Substitutions in a minibinder against a DUF35 protein

The target is a DUF35 domain-containing protein from Halobacteriales.

Target sequence: MSVMPTNKPIPTPTTEYEHQYWQRVANGDVCIAHCQACDHVYHPPRRYCPDCYSDEWEFESIAGTGTVYGYTSIHRPTQRFASDAPLVSAIITLDEGPRLMGRVACDSEAIAVGRRVRLDTSRLSSDNVRLTFKLLPK

Starting minibinder sequence: QYEMTEEQFQELVQAAIDQGLSPEEAEQIAKKYVKKFEEKGGFPYESDFYLLREMVRLAAPGEEFHL

Predicted starting complex, target first:
Amino acid sequence: MSVMPTNKPIPTPTTEYEHQYWQRVANGDVCIAHCQACDHVYHPPRRYCPDCYSDEWEFESIAGTGTVYGYTSIHRPTQRFASDAPLVSAIITLDEGPRLMGRVACDSEAIAVGRRVRLDTSRLSSDNVRLTFKLLPK
Amino acid sequence: QYEMTEEQFQELVQAAIDQGLSPEEAEQIAKKYVKKFEEKGGFPYESDFYLLREMVRLAAPGEEFHL
Repeated sequence: MSVMPTNKPIPTPTTEYEHQYWQRVANGDVCIAHCQACDHVYHPPRRYCPDCYSDEWEFESIAGTGTVYGYTSIHRPTQRFASDAPLVSAIITLDEGPRLMGRVACDSEAIAVGRRVRLDTSRLSSDNVRLTFKLLPK
Repeated sequence: QYEMTEEQFQELVQAAIDQGLSPEEAEQIAKKYVKKFEEKGGFPYESDFYLLREMVRLAAPGEEFHL
């Protein structure tokens, strides 16, 4: 059985598209939607292509590379080192075009708008569908 | 080009309030981030609004959102 995220926006019912998406993520396969009528790629998967309104689309696995569009980090002057969890959340523009959100496993001083990133699928599982990226060298 | 409704703008404001900002601070931050988004290509799709809303939900008071 796939894992459904608990904090999805309402009214985001469990549809076959969202269920299939998160099930793929749990298996390490992050996908975007590729419209078969007009070739637009989009995210998140939705019934209708936002450009041509066709309902003929397919999941397409992403390469996992992209560019930081924007980010935020959390600064706490105390107790930070009790956890080594990533503290940077970012909007990533995938090389395929669509934007999505993920964590970037880096120090807050290392990230910048325009930095290149690569998806790290090694921790994805039925218990963890959080997308984490690594910074690529400058 | 997607045009944000007043109700969606108020969702951004509420997201900032939920993070601990006063109503006045929340409105200022929401306007700031909408403007920054517009300067960087805007909101071609409704999904871009939801990305902005989630970034606002993740930011804490005093936290910088770099765009």

All structures and outcomes here are computed rather than measured, with each effect judged by comparing how a structure prediction model scores the interfaces.

What happens with E46S, which shortens a glutamate in the binder's third helix that has no steady contact with the target? Predicted affinity is lower, so the starting design remains the template on which trials are built. The serine only grazes target P50, and binder Y45 loses its hydrogen bond to target D51. The glutamate may help position its neighbor.

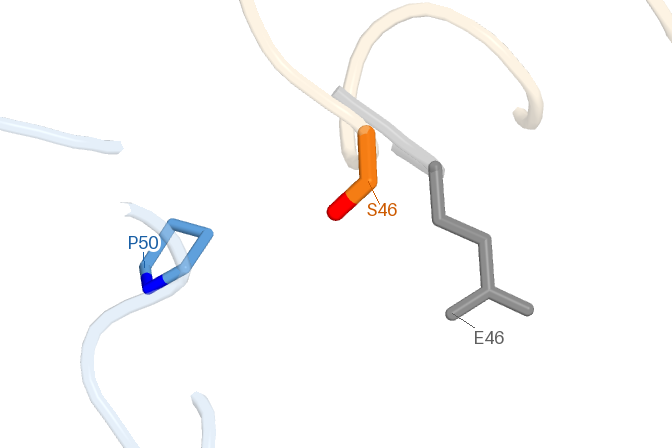
E46S near target P50, with the old side chain in gray, the new one in orange and target residues in blue. These views use one predicted model apiece and draw its polar contacts as dashes; the text counts only contacts that most of the models share.

Binder K40, in a loop, lies against target Y69 and hydrogen bonds with it. How does K40Y fare? It is far inferior by the score. The new tyrosine hardly reaches target Y69, the hydrogen bonds disappear, and binder F37 leaves target Y69 and I91. A rigid ring probably cannot reproduce the bonding geometry of the flexible lysine.

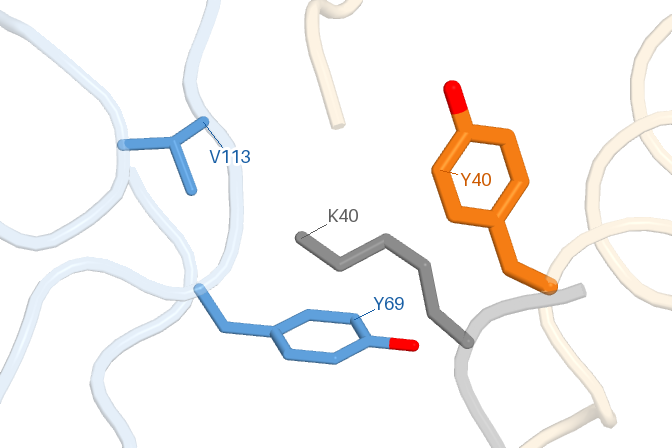
K40Y, shown with target Y69 and V113.

Binder Y45, also in a loop, hydrogen bonds to target H40 and D51 and rests on both and on P50. What does Y45W do? It is predicted to destabilize the complex. Tryptophan finds no lasting contact, perhaps because it is bulkier and lacks the tyrosine hydroxyl.

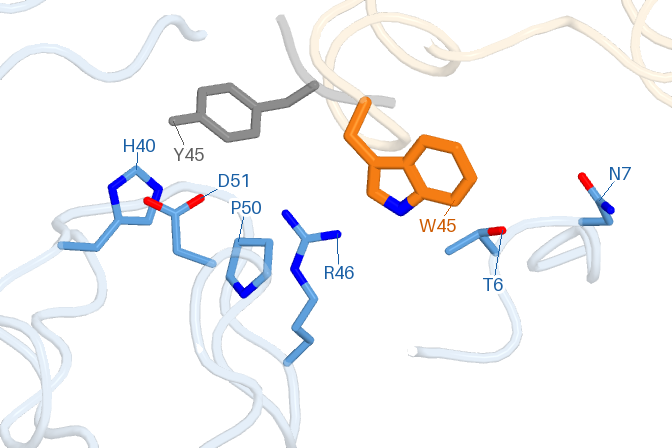
Y45W among target residues including H40, R46, P50 and D51.

What about I17K/E63Y? Binder I17, in the first helix, has no steady target partner, while loop residue E63 touches and hydrogen bonds to target S73. Predicted affinity is about the same, and the template stays. Binder K17 remains unengaged, whereas Y63 meets target I74, bonds to the backbone of H75 and uses its own backbone to bond to T72. Losses elsewhere, including the bond from binder Y45 to target D51, may offset these gains.

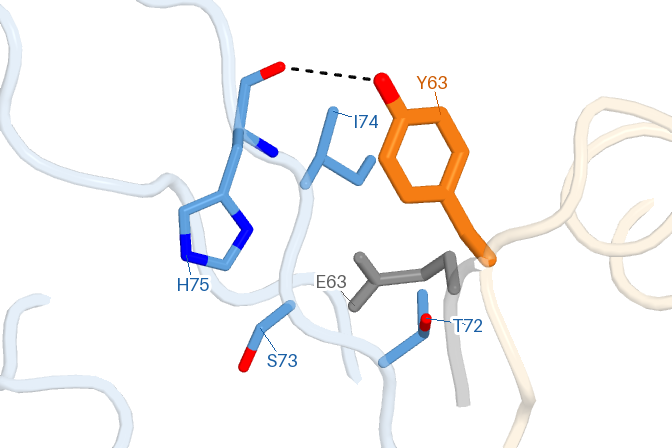
E63Y beside target T72, S73, I74 and H75.

Does K35R matter, exchanging one positive residue for another at a second-helix position with no regular target contact? By the score it is essentially neutral, and it is not kept. Arginine does not engage the target either, and the packing changes elsewhere seem to balance out.

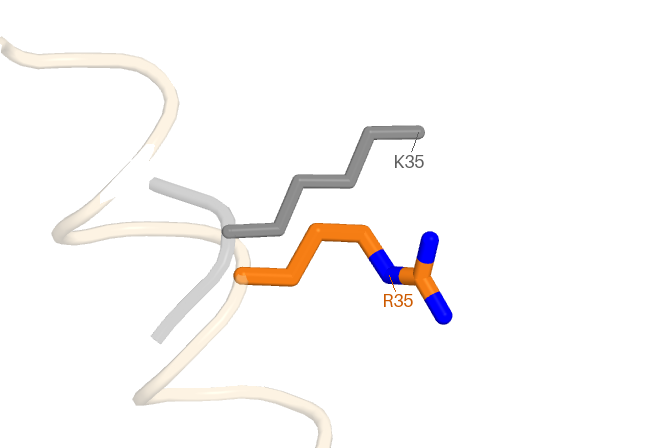
K35R, with no target residue close enough to be drawn.

Binder L51, in the third helix, sits against target I91, R99 and L100, and binder E63 bonds to target S73. What follows from L51F/E63M? Predicted affinity is far lower, and the binder can no longer be placed reliably. Phenylalanine may be too large for this patch, but the methionine could also be responsible.

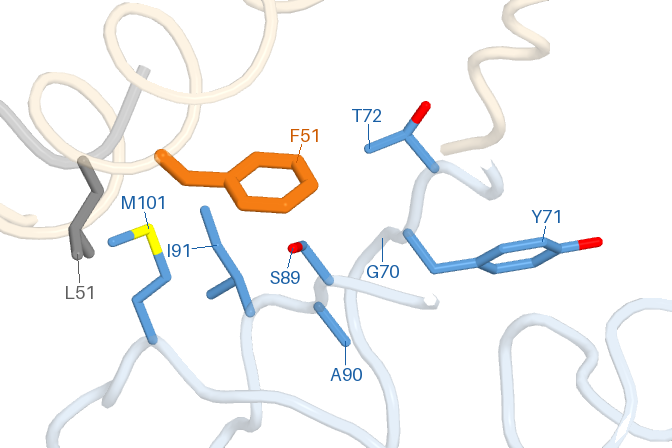
L51F with target residues including Y71, S89, I91 and M101.

Two binder loop residues share target Y69: K40 touches and hydrogen bonds to it, and the terminal L67 leans on it. Where does K40T/L67Y lead? The pair is predicted to destabilize the complex greatly. No dependable arrangement emerges, so there are no new contacts to interpret. Disturbing two partners of target Y69 at once is a plausible cause, though their shares are unknown.

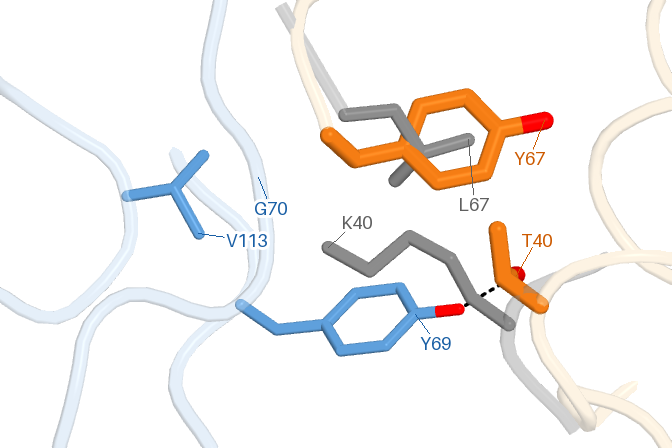
K40T/L67Y around target Y69, G70 and V113.

How does L51V/E63H compare, with a smaller residue where binder L51 meets target I91, R99 and L100, and histidine where binder E63 bonds to target S73? It is superior by the score and becomes the template. The binder shifts, with V51 keeping the leucine's partners. Binder H63 lies against target T72 and I74 and bonds to T72 through its backbone, while binder Y45 moves from target P50 to G97 and P98. The compact valine may let the helix settle differently, and histidine may suit the nonpolar I74, but neither can be credited alone.

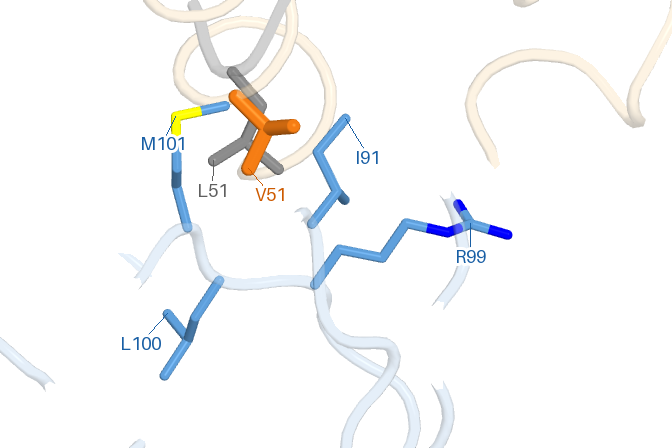
L51V facing target I91, R99, L100 and M101.

In this template's third helix, D48 forms a salt bridge with target R99, and Y50 rests on target P44. What would you expect of D48Y/Y50I? Predicted affinity is much lower, and the binder's position becomes uncertain. The pair removes both a complementary charge and a ring that can lie flat on proline, and either loss could explain the result.

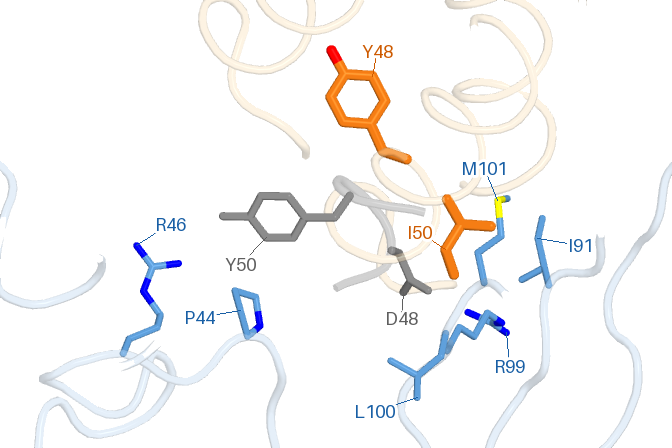
D48Y/Y50I laid onto the earlier design's pose, with target residues including P44, R46 and R99.

Binder E46 now touches target R46 and forms a salt bridge with it. What does reversing the charge with E46K do? The variant is inferior by the score. Lysine settles on target P50 instead, and binder S47 loses its backbone hydrogen bond to target H43. Repulsion from the arginine probably adds to the cost of losing the glutamate.

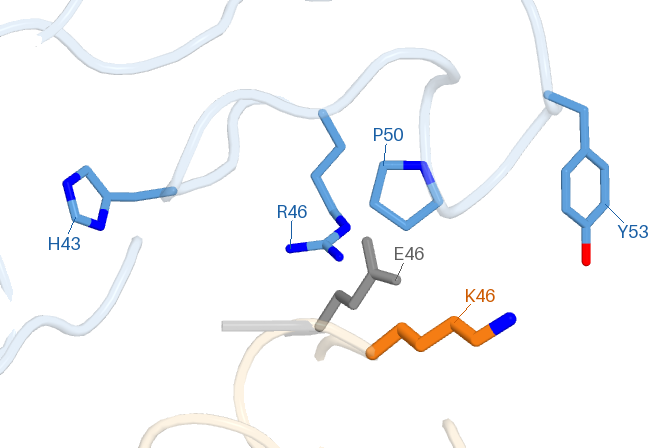
E46K with target H43, R46, P50 and Y53.

And F43M, at a binder loop position where phenylalanine makes no steady target contact? Predicted affinity is far higher, and the substitution joins the template. Methionine itself only brushes target R99, which hardly explains so large an effect. Nearby, however, the backbone of binder G42 gains a hydrogen bond to target R99, binder Y45 reaches target Y42, and binder E46 meets target P44. The more flexible side chain may let the whole loop seat better.

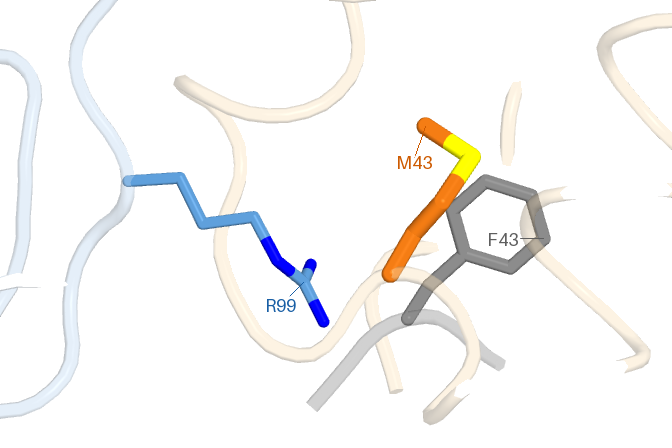
F43M next to target R99.

Binder E46 touches target P44 and pairs with target R46, while binder V51 contacts target I91 and L100. What comes of E46H/V51A? The design is far inferior by the score. Histidine hydrogen bonds to target D51 and the backbone of P50, but the salt bridge is gone, and alanine retains only target I91. Binder S47 also loses its backbone bond to target H43. The new bonds apparently cannot make up for the lost charge pairing and packing.

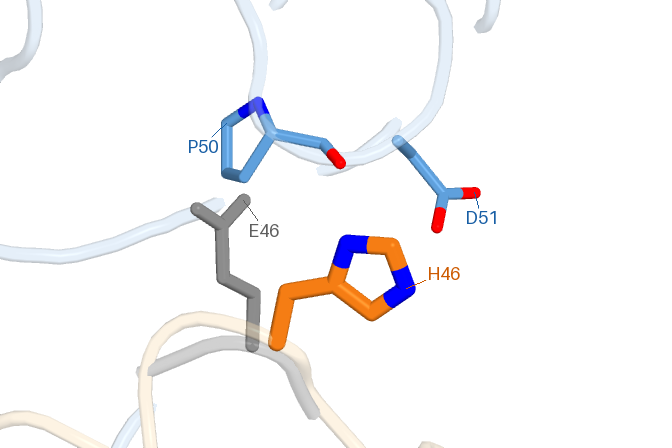
E46H with target P50 and D51, the old binder laid onto the new pose.

What if V51L/H63D restores leucine where binder V51 meets target I91 and L100, and puts an acid where binder H63 lies on target T72 and I74? Strong destabilization of the complex is predicted. Leucine adds contacts with target R99 and M101, and aspartate bonds to target T72 and H75. Yet the binder shifts, losing the backbone bonds from its K40 to target Y69 and from its G42 to target R99. The local gains seem to cost overall fit, though either substitution could drive the shift.

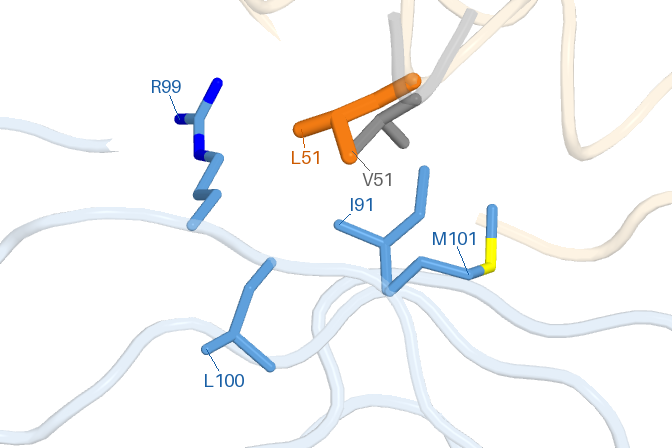
V51L against target I91, R99, L100 and M101.

The binder's own P44, in a loop, only skims target R99. How does P44K turn out? Predicted affinity is lower. Lysine finds no steady partner, and binder K40 loses its backbone bond to target Y69. Proline may hold this loop in shape, and a positive charge near target R99 may also be unwelcome.

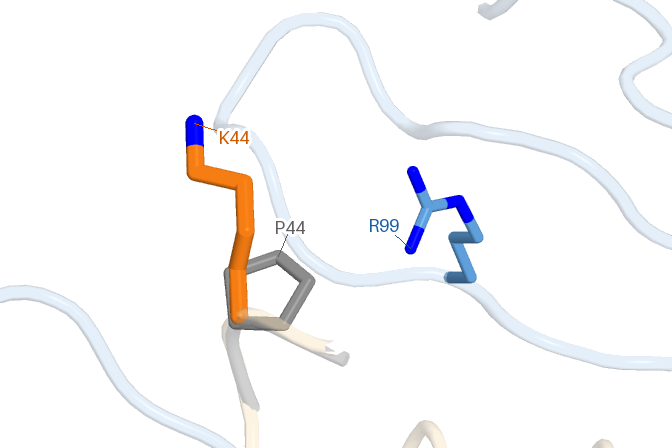
Binder P44K near target R99.

Binder M55, in the third helix, rests against target I91. What is the effect of M55E? It is predicted to destabilize the complex severely, leaving no trustworthy placement of the binder. The likely reason is the cost of stripping water from a charged group to press it against a nonpolar surface.

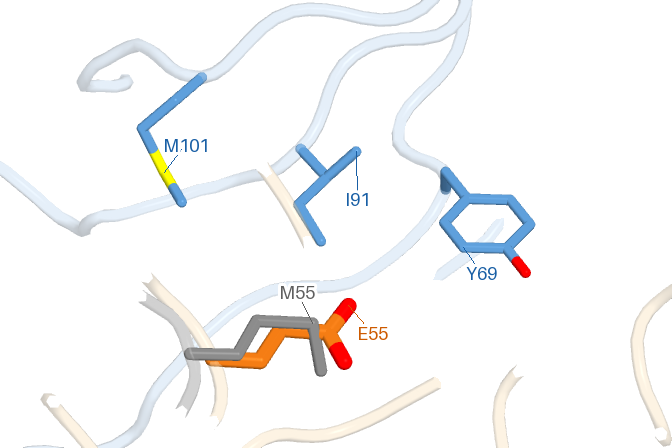
M55E with target Y69, I91 and M101.

What does E46F do, placing an aromatic ring where the binder's glutamate touches target P44 and pairs with target R46? Predicted affinity is far lower. Phenylalanine lies on target P50, the salt bridge vanishes, and binder K40 and G42 lose their backbone bonds to the target. Every replacement tried here ends up near target P50, which suggests that glutamate helps keep this segment aligned.

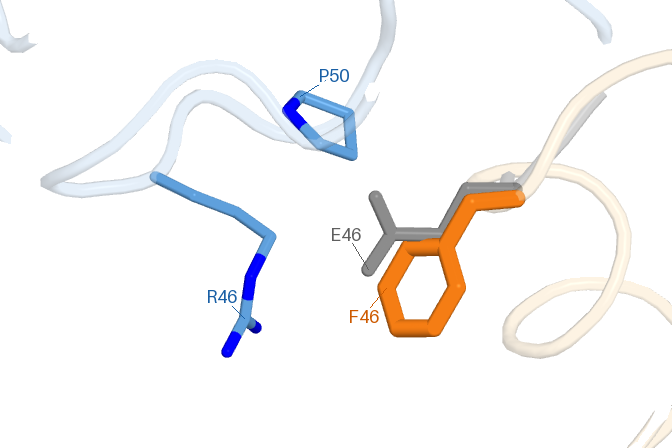
E46F with target R46 and P50, the old binder laid onto the new pose.

The best design overall carries F43M/L51V/E63H. It is far superior to the start by the score, and its interface is predicted with confidence.

Final sequence: QYEMTEEQFQELVQAAIDQGLSPEEAEQIAKKYVKKFEEKGGMPYESDFYVLREMVRLAAPGHEFHL

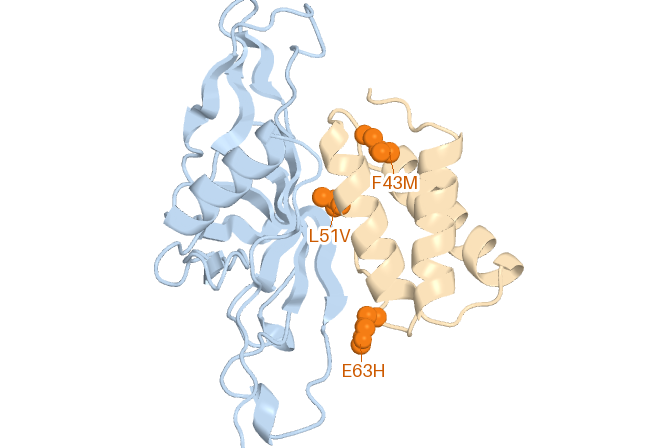
The final complex, with the target in pale blue, the binder in pale orange and the side chains changed by F43M/L51V/E63H as orange spheres.

So what does this target want from a binder? The predictions favor moderately sized nonpolar side chains on its strands: binder V51, M55 and F65 together cover target I91, L100 and M101. They also favor acids opposite its arginines, with binder E46 paired to target R46 and binder D48 to target R99. Tyrosine suits binder position 45, against target Y42, G97 and P98, and binder Y50 covers target P44.

Backbone hydrogen bonds appear to align the modelled interface, linking binder K40, G42, S47 and H66 to target Y69, R99, H43 and Y71, respectively, and binder H63 and E64 to target T72. The favored loops keep K40 and H63, along with M43 and P44, which scarcely touch the target but may shape the chain.

The predictions argue against an acid at binder position 55, tyrosine at 40, lysine at 44, tryptophan at 45 and the loss of E46. Departing from valine at 51 also looks risky, although that evidence comes only from paired substitutions. Above all, they disfavor new local contacts that come at the expense of the backbone bonds and salt bridges.